The target is a bacterial aldoketomutase, an enzyme better known as glyoxalase I, and the binder is a helical miniprotein of 90 residues.

Target sequence: MDRLKFKFVHNNFNVLELGRSMYFYEEALGLKEIRRITAEDGSFILVYLGDGESPFELELTWLRDRKEPYNLGDNEFHLAFAVKDFEAARAKHREMGCIVYENEKMGIYFIADPDGYWLEILPMLPLKK

Starting binder: MTEEERRERIKALFWRIIFLLDKIRKGNLEASFSFGEEAIELPVVDESFKEYVEVIFELKEKLGELSGEELEKIEKILEEALERLEKILQ

The site spans two helical stretches of the target, one carrying Gly19, Arg20, Tyr23, Phe24 and Glu27, the other Lys92, Glu95 and Met96. Loops add Glu17, Gly97 and Pro114. The starting binder lays its first helix across both stretches, with Trp15 in the middle, while its second helix runs beside the target's Tyr23.

All structures and binding outcomes here come from computation, and none has been measured. Each trial makes substitutions in the parent, the best design so far, and is judged against it.

## Trial 1: positions 57 and 60

Phe57 to Arg and Lys60 to Tyr make the binder far less likely to bind, by the model. In the parent, Phe57 lies against the target's Met22 and Tyr23, and Lys60 forms salt bridges with its Glu26 and Glu27. Putting a charge on a nonpolar patch while removing one beside two acids could be costly, but the variant has no reliable pose to inspect.

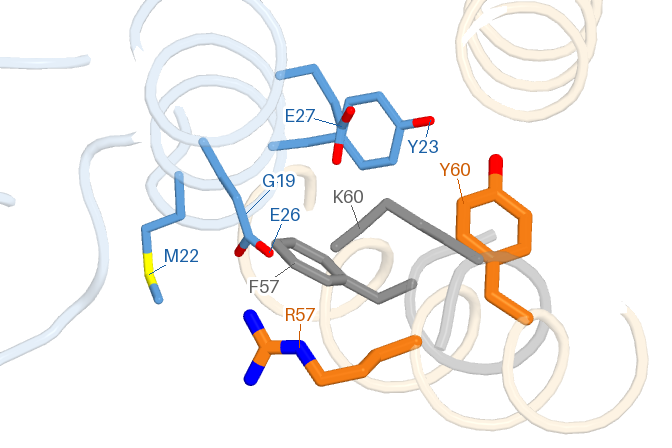
Phe57 to Arg and Lys60 to Tyr, laid onto the parent's pose by the target's Met22, Tyr23, Glu26 and Glu27, with old side chains gray, new ones orange and target residues blue. In every panel, a dashed line is a polar contact in that particular model; a bond that most other predictions lack is treated as absent in the text.

## Trial 2: positions 11 and 25

With Lys11 to Ser and Arg25 to Leu, predicted affinity is much lower. Lys11 hydrogen-bonds to the backbone of the target's Tyr23 and rests on its Glu27, while Arg25 pairs with its Glu17. Serine is probably too short for the first job, and leucine has no charge for the second, though the model cannot place this variant with confidence.

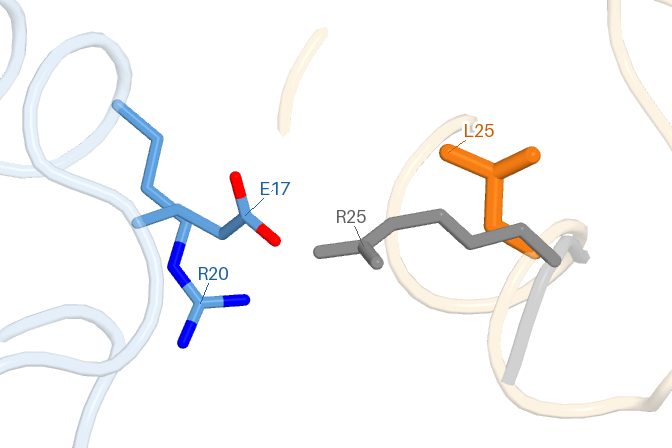
Arg25 to Leu, laid onto the parent's pose near the target's Glu17 and Arg20.

## Trial 3: positions 26 and 49

Lys26 to Trp with Phe49 to Leu has a strongly negative predicted effect. Both positions sit near the target's Arg20, which shares Lys26's positive charge and packs against Phe49. Any relief from repulsion may be outweighed by tryptophan's bulk or the loss of the ring at 49. No dependable pose emerges to settle it.

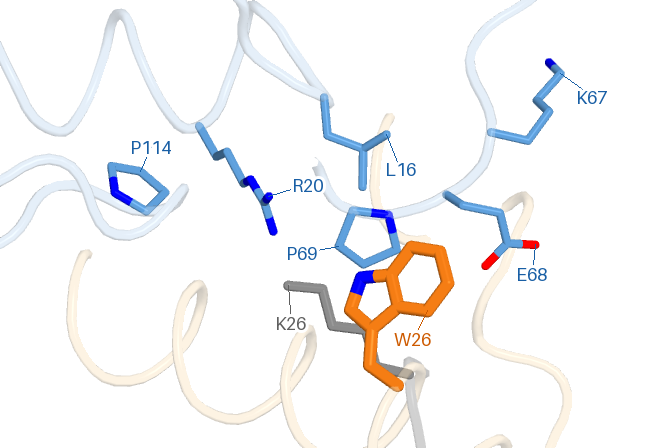
Lys26 to Trp, with the target's Leu16, Arg20 and Pro114.

## Trial 4: positions 16 and 60

The substitutions are Arg16 to Met and Lys60 to Tyr, and the modelled interface deteriorates sharply. The parent's Arg16 packs against the target's Met96, which methionine might seem well suited to do. Tyrosine again removes the charge behind Lys60's salt bridges, but with the binder's placement uncertain, neither substitution can be singled out.

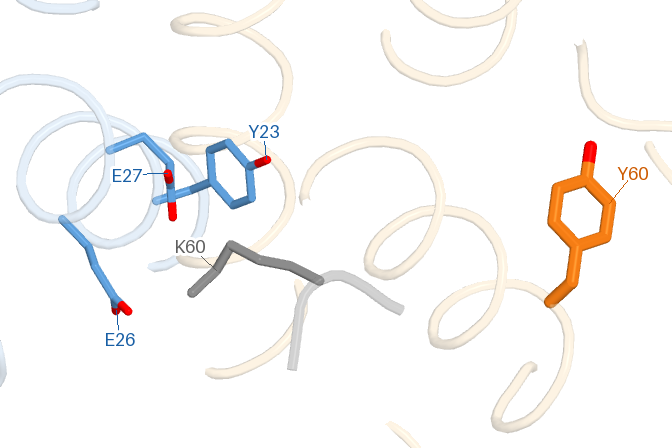
Lys60 to Tyr, laid onto the parent's pose beside the target's Tyr23, Glu26 and Glu27.

## Trial 5: positions 16 and 57

Combining Arg16 to Met with Phe57 to Met gives far lower predicted affinity. Both new side chains could in principle keep nonpolar contact, with the target's Met96 and Tyr23 respectively, yet the model finds no convincing arrangement. The parent's contacts do not explain this loss.

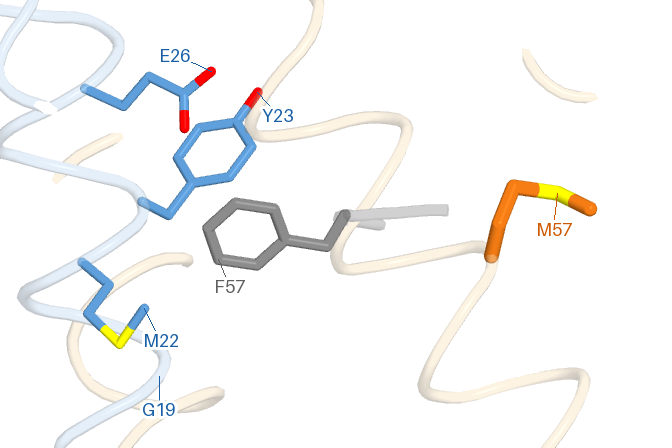
Phe57 to Met, laid onto the parent's pose near the target's Gly19, Met22 and Tyr23.

## Trial 6: positions 53 and 60

After Val53 to Leu and Lys60 to Tyr, the design is much less likely to bind, by the model, and its pose is unresolved. Val53 sits on the target's Gly19, where a longer side chain might crowd the backbone. Tyr60 has now fared badly with three different partners, which casts suspicion on it without isolating it.

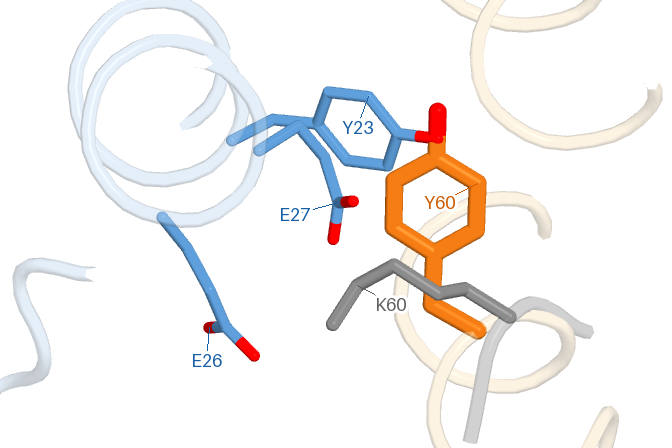
Lys60 to Tyr, laid onto the parent's pose with the target's Tyr23, Glu26 and Glu27.

## Trial 7: positions 11 and 16

For Lys11 to Asp and Arg16 to Glu, the predicted effect is heavily negative. Lys11 touches the target's Glu27, and Arg16 touches its Met96, next to Glu95. Reversing both charges brings acids toward acids, so repulsion is a reasonable inference, although there is no trustworthy pose to confirm it.

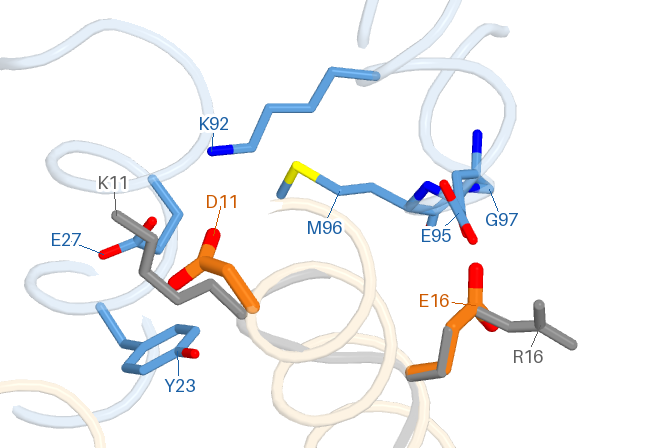
Lys11 to Asp and Arg16 to Glu, laid onto the parent's pose by the target's Tyr23, Glu27, Glu95 and Met96.

## Trial 8: positions 26 and 57

Lys26 to Arg and Phe57 to Leu cause the modelled interface to deteriorate badly, leaving no well-defined pose. Arginine keeps a positive charge near the target's Arg20, and leucine offers a smaller nonpolar surface to its Met22 and Tyr23. Both are mild changes, and the old contacts do not account for so large a drop.

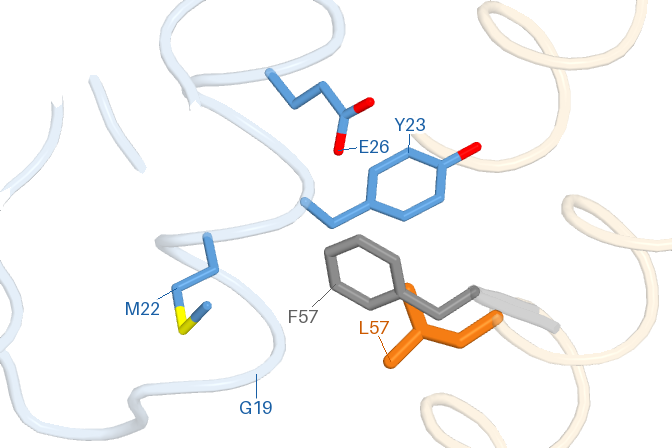
Phe57 to Leu, with the target's Gly19, Met22 and Tyr23.

## Trial 9: positions 9 and 49

Arg9 to Gln and Phe49 to Trp leave predicted affinity far lower. Glutamine cannot keep Arg9's salt bridge with the target's Glu95, and tryptophan may be too large where Phe49 meets its Arg20. Either could matter, as the variant's position on the target is uncertain. The starting design remains the parent.

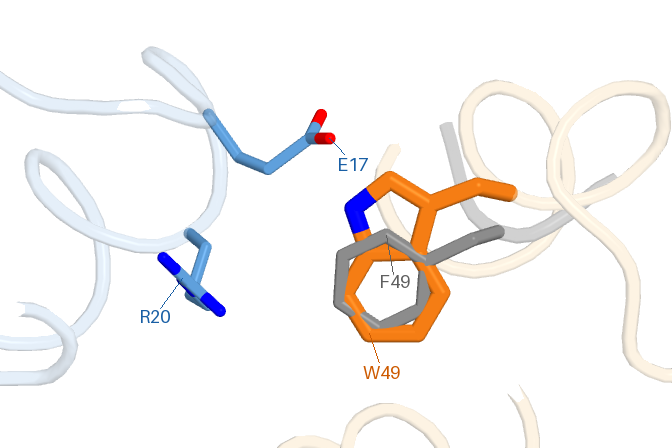
Phe49 to Trp, near the target's Glu17 and Arg20.

## Trial 10: positions 19 and 49

With Phe19 to Leu and Phe49 to Tyr, the modelled interface improves. The binder's Phe19 has no consistent target contact, and leucine only grazes the target's Met96. Tyr49 packs against the target's Glu17, whereas Phe49 lay on Arg20. The binder's Ile18 now reaches Arg20, while Arg9 and Arg16 lose their packing on the target's Glu95 and Met96.

A ring tipped with a hydroxyl plausibly suits this charged edge, though the leucine may share the credit. Both substitutions enter the parent.

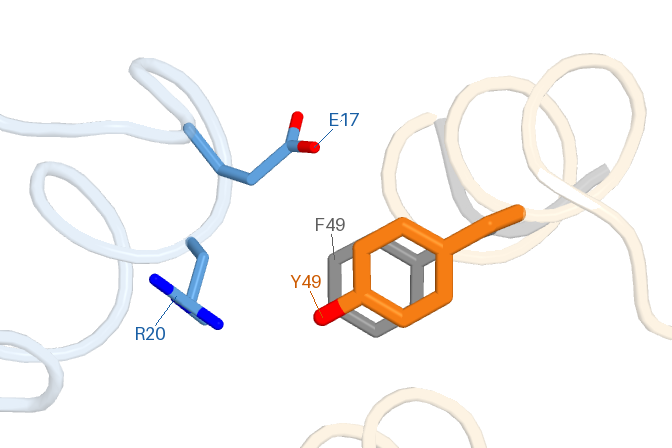
Phe49 to Tyr, near the target's Glu17 and Arg20.

## Trial 11: positions 12 and 57

Ala12 to Lys with Phe57 to Leu is far less likely to bind, by the model. Lys12 keeps alanine's packing on the target's Glu95 and adds a salt bridge to it, but the binder's Glu8 loses its bridge to the target's Lys92. Leu57 holds on to the target's Tyr23 and gives up Met22. A long side chain at 12 may disturb a close fit, and a new salt bridge evidently does not guarantee a better prediction.

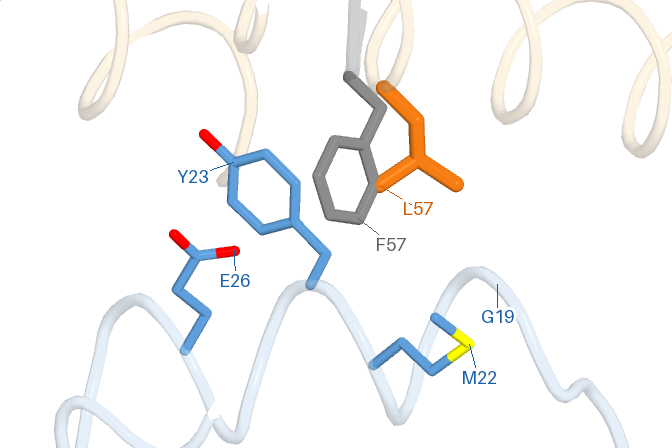
Phe57 to Leu, beside the target's Gly19, Met22 and Tyr23.

## Trial 12: positions 50 and 57

Lys50 to Glu and Phe57 to Ile leave predicted affinity about the same. Lys50 only brushes the target's Glu17 and Trp62, and glutamate puts a like charge near Glu17. Ile57 trades the target's Met22 and Tyr23 for Gly19, which the binder's Val53 stops touching.

Meanwhile, Ile18 loses the target's Arg20, but Arg9, Ala12 and Arg16 regain packing on its Glu95 and Met96. Gains and losses may cancel, and the parent is unchanged.

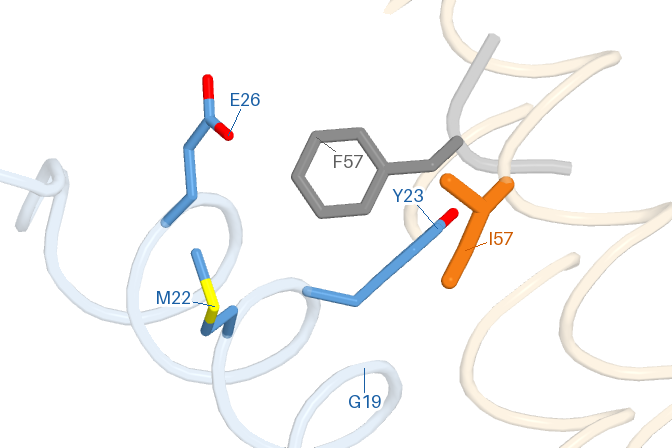
Phe57 to Ile, beside the target's Gly19, Met22 and Tyr23.

## Trial 13: positions 9 and 22

The predicted effect of Arg9 to Lys and Asp22 to Ala is large and negative, with no reliable pose. In this parent Arg9 makes only marginal contact with the target's Glu95, and lysine preserves its charge. The likelier cost is at Asp22, where alanine removes a salt bridge to the target's Arg20, though the two are not tested separately.

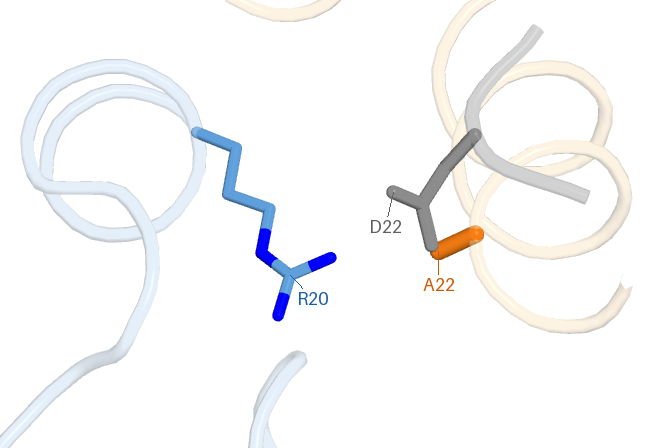
Asp22 to Ala, facing the target's Arg20.

## Trial 14: positions 14 and 19

Under Phe14 to Tyr and Leu19 to Met, the modelled interface deteriorates severely. Phe14 packs on the target's Tyr23, and Leu19 lies at the fringe of its Met96. An added hydroxyl might fit poorly against Tyr23, but the model cannot seat the variant clearly, so the cause stays open.

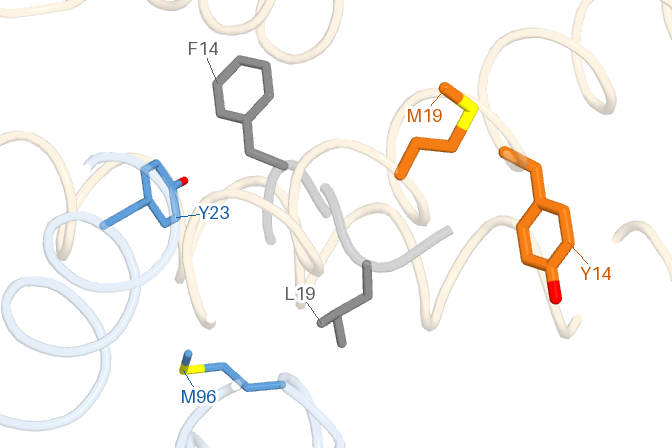
Phe14 to Tyr and Leu19 to Met, laid onto the parent's pose near the target's Tyr23 and Met96.

## Trial 15: positions 11 and 15

Lys11 to Arg and Trp15 to Tyr yield higher predicted affinity. Arg11 keeps the hydrogen bond to the backbone of the target's Tyr23 and adds a salt bridge with its Glu27, despite nearing its positive Lys92. The binder's Lys60 lets go of Glu27. Tyr15 retains tryptophan's packing on the target's Tyr23, Phe24, Met96 and Pro114, but not on Arg20.

Ala12 and Arg16 also regain the target's Met96, so perhaps the smaller ring lets the first helix settle closer. Arginine's longer reach could help too, and both substitutions are carried forward.

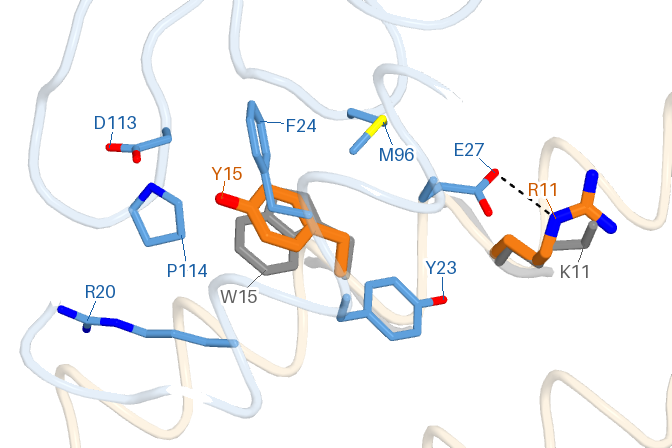
Lys11 to Arg and Trp15 to Tyr, among the target's Tyr23, Phe24, Glu27, Met96 and Pro114.

## Trial 16: positions 57 and 84

Phe57 to Leu and Arg84 to Lys make the design more likely to bind, by the model. Leu57 keeps phenylalanine's contacts with the target's Gly19 and Tyr23 and drops Met22. Position 84, on the third helix, has no stable target contact before or after.

Elsewhere, Tyr15 gains a hydrogen bond to the backbone of the target's Tyr23, Tyr49 gains one to its Arg20, and Leu19 packs on its Gly97. Arg11 no longer sits near the target's Lys92, while Ile18 loses its packing on Arg20 and Arg25 its bridge to Glu17. Leu57 appeared in two poor variants earlier, so its value seems to depend on the rest of the binder. Both substitutions are kept.

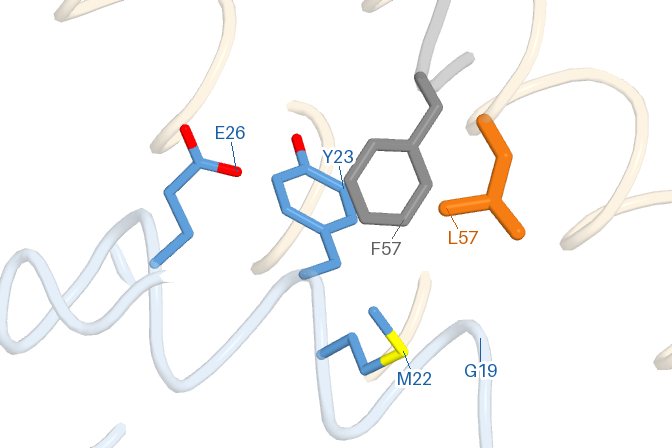
Phe57 to Leu, with the target's Gly19, Met22 and Tyr23.

## What the target wants

Trial 16 gives the best design overall, with a confidently modelled interface and far higher predicted affinity than the start. It carries Lys11 to Arg, Trp15 to Tyr, Phe19 to Leu, Phe49 to Tyr, Phe57 to Leu and Arg84 to Lys.

Final binder: MTEEERRERIRALFYRIILLLDKIRKGNLEASFSFGEEAIELPVVDESYKEYVEVILELKEKLGELSGEELEKIEKILEEALEKLEKILQ

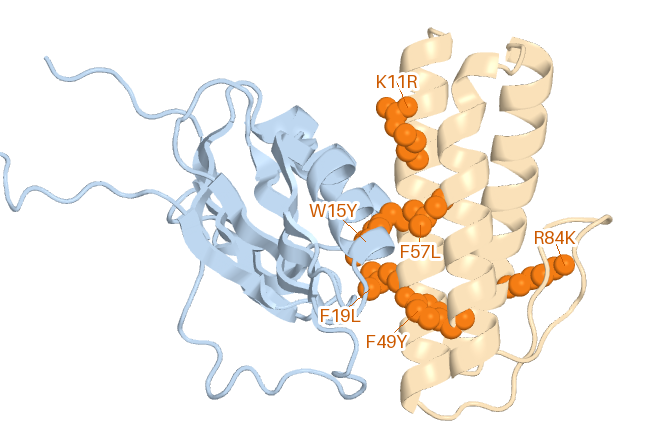
The final complex, with the target pale blue, the binder pale orange and side chains that differ from the start as orange spheres.

The predictions favor a binder that surrounds the target's Tyr23, using Phe14, Ile18, the stem of Lys60 and a nonpolar residue at 57, here leucine. At 15 they favor a tyrosine that hydrogen-bonds to Tyr23's backbone and packs on the target's Phe24, Met96 and Pro114. Small Ala12 and the stem of Arg16 also cover Met96.

Around this core they favor complementary charges: the binder's Glu8, Arg9, Arg11, Asp22 and Lys50 pair with the target's Lys92, Glu95, Glu27, Arg20 and Glu17, respectively. Tyrosine at 49 offers Arg20 a hydrogen bond as well.

Because every substitution came with a partner, the warnings are tentative. The predictions argue against acids at 11 and 16, a short side chain at 11, lysine at 12, losing the acid at 22, leucine or tryptophan at 49, arginine at 57 and tyrosine at 60.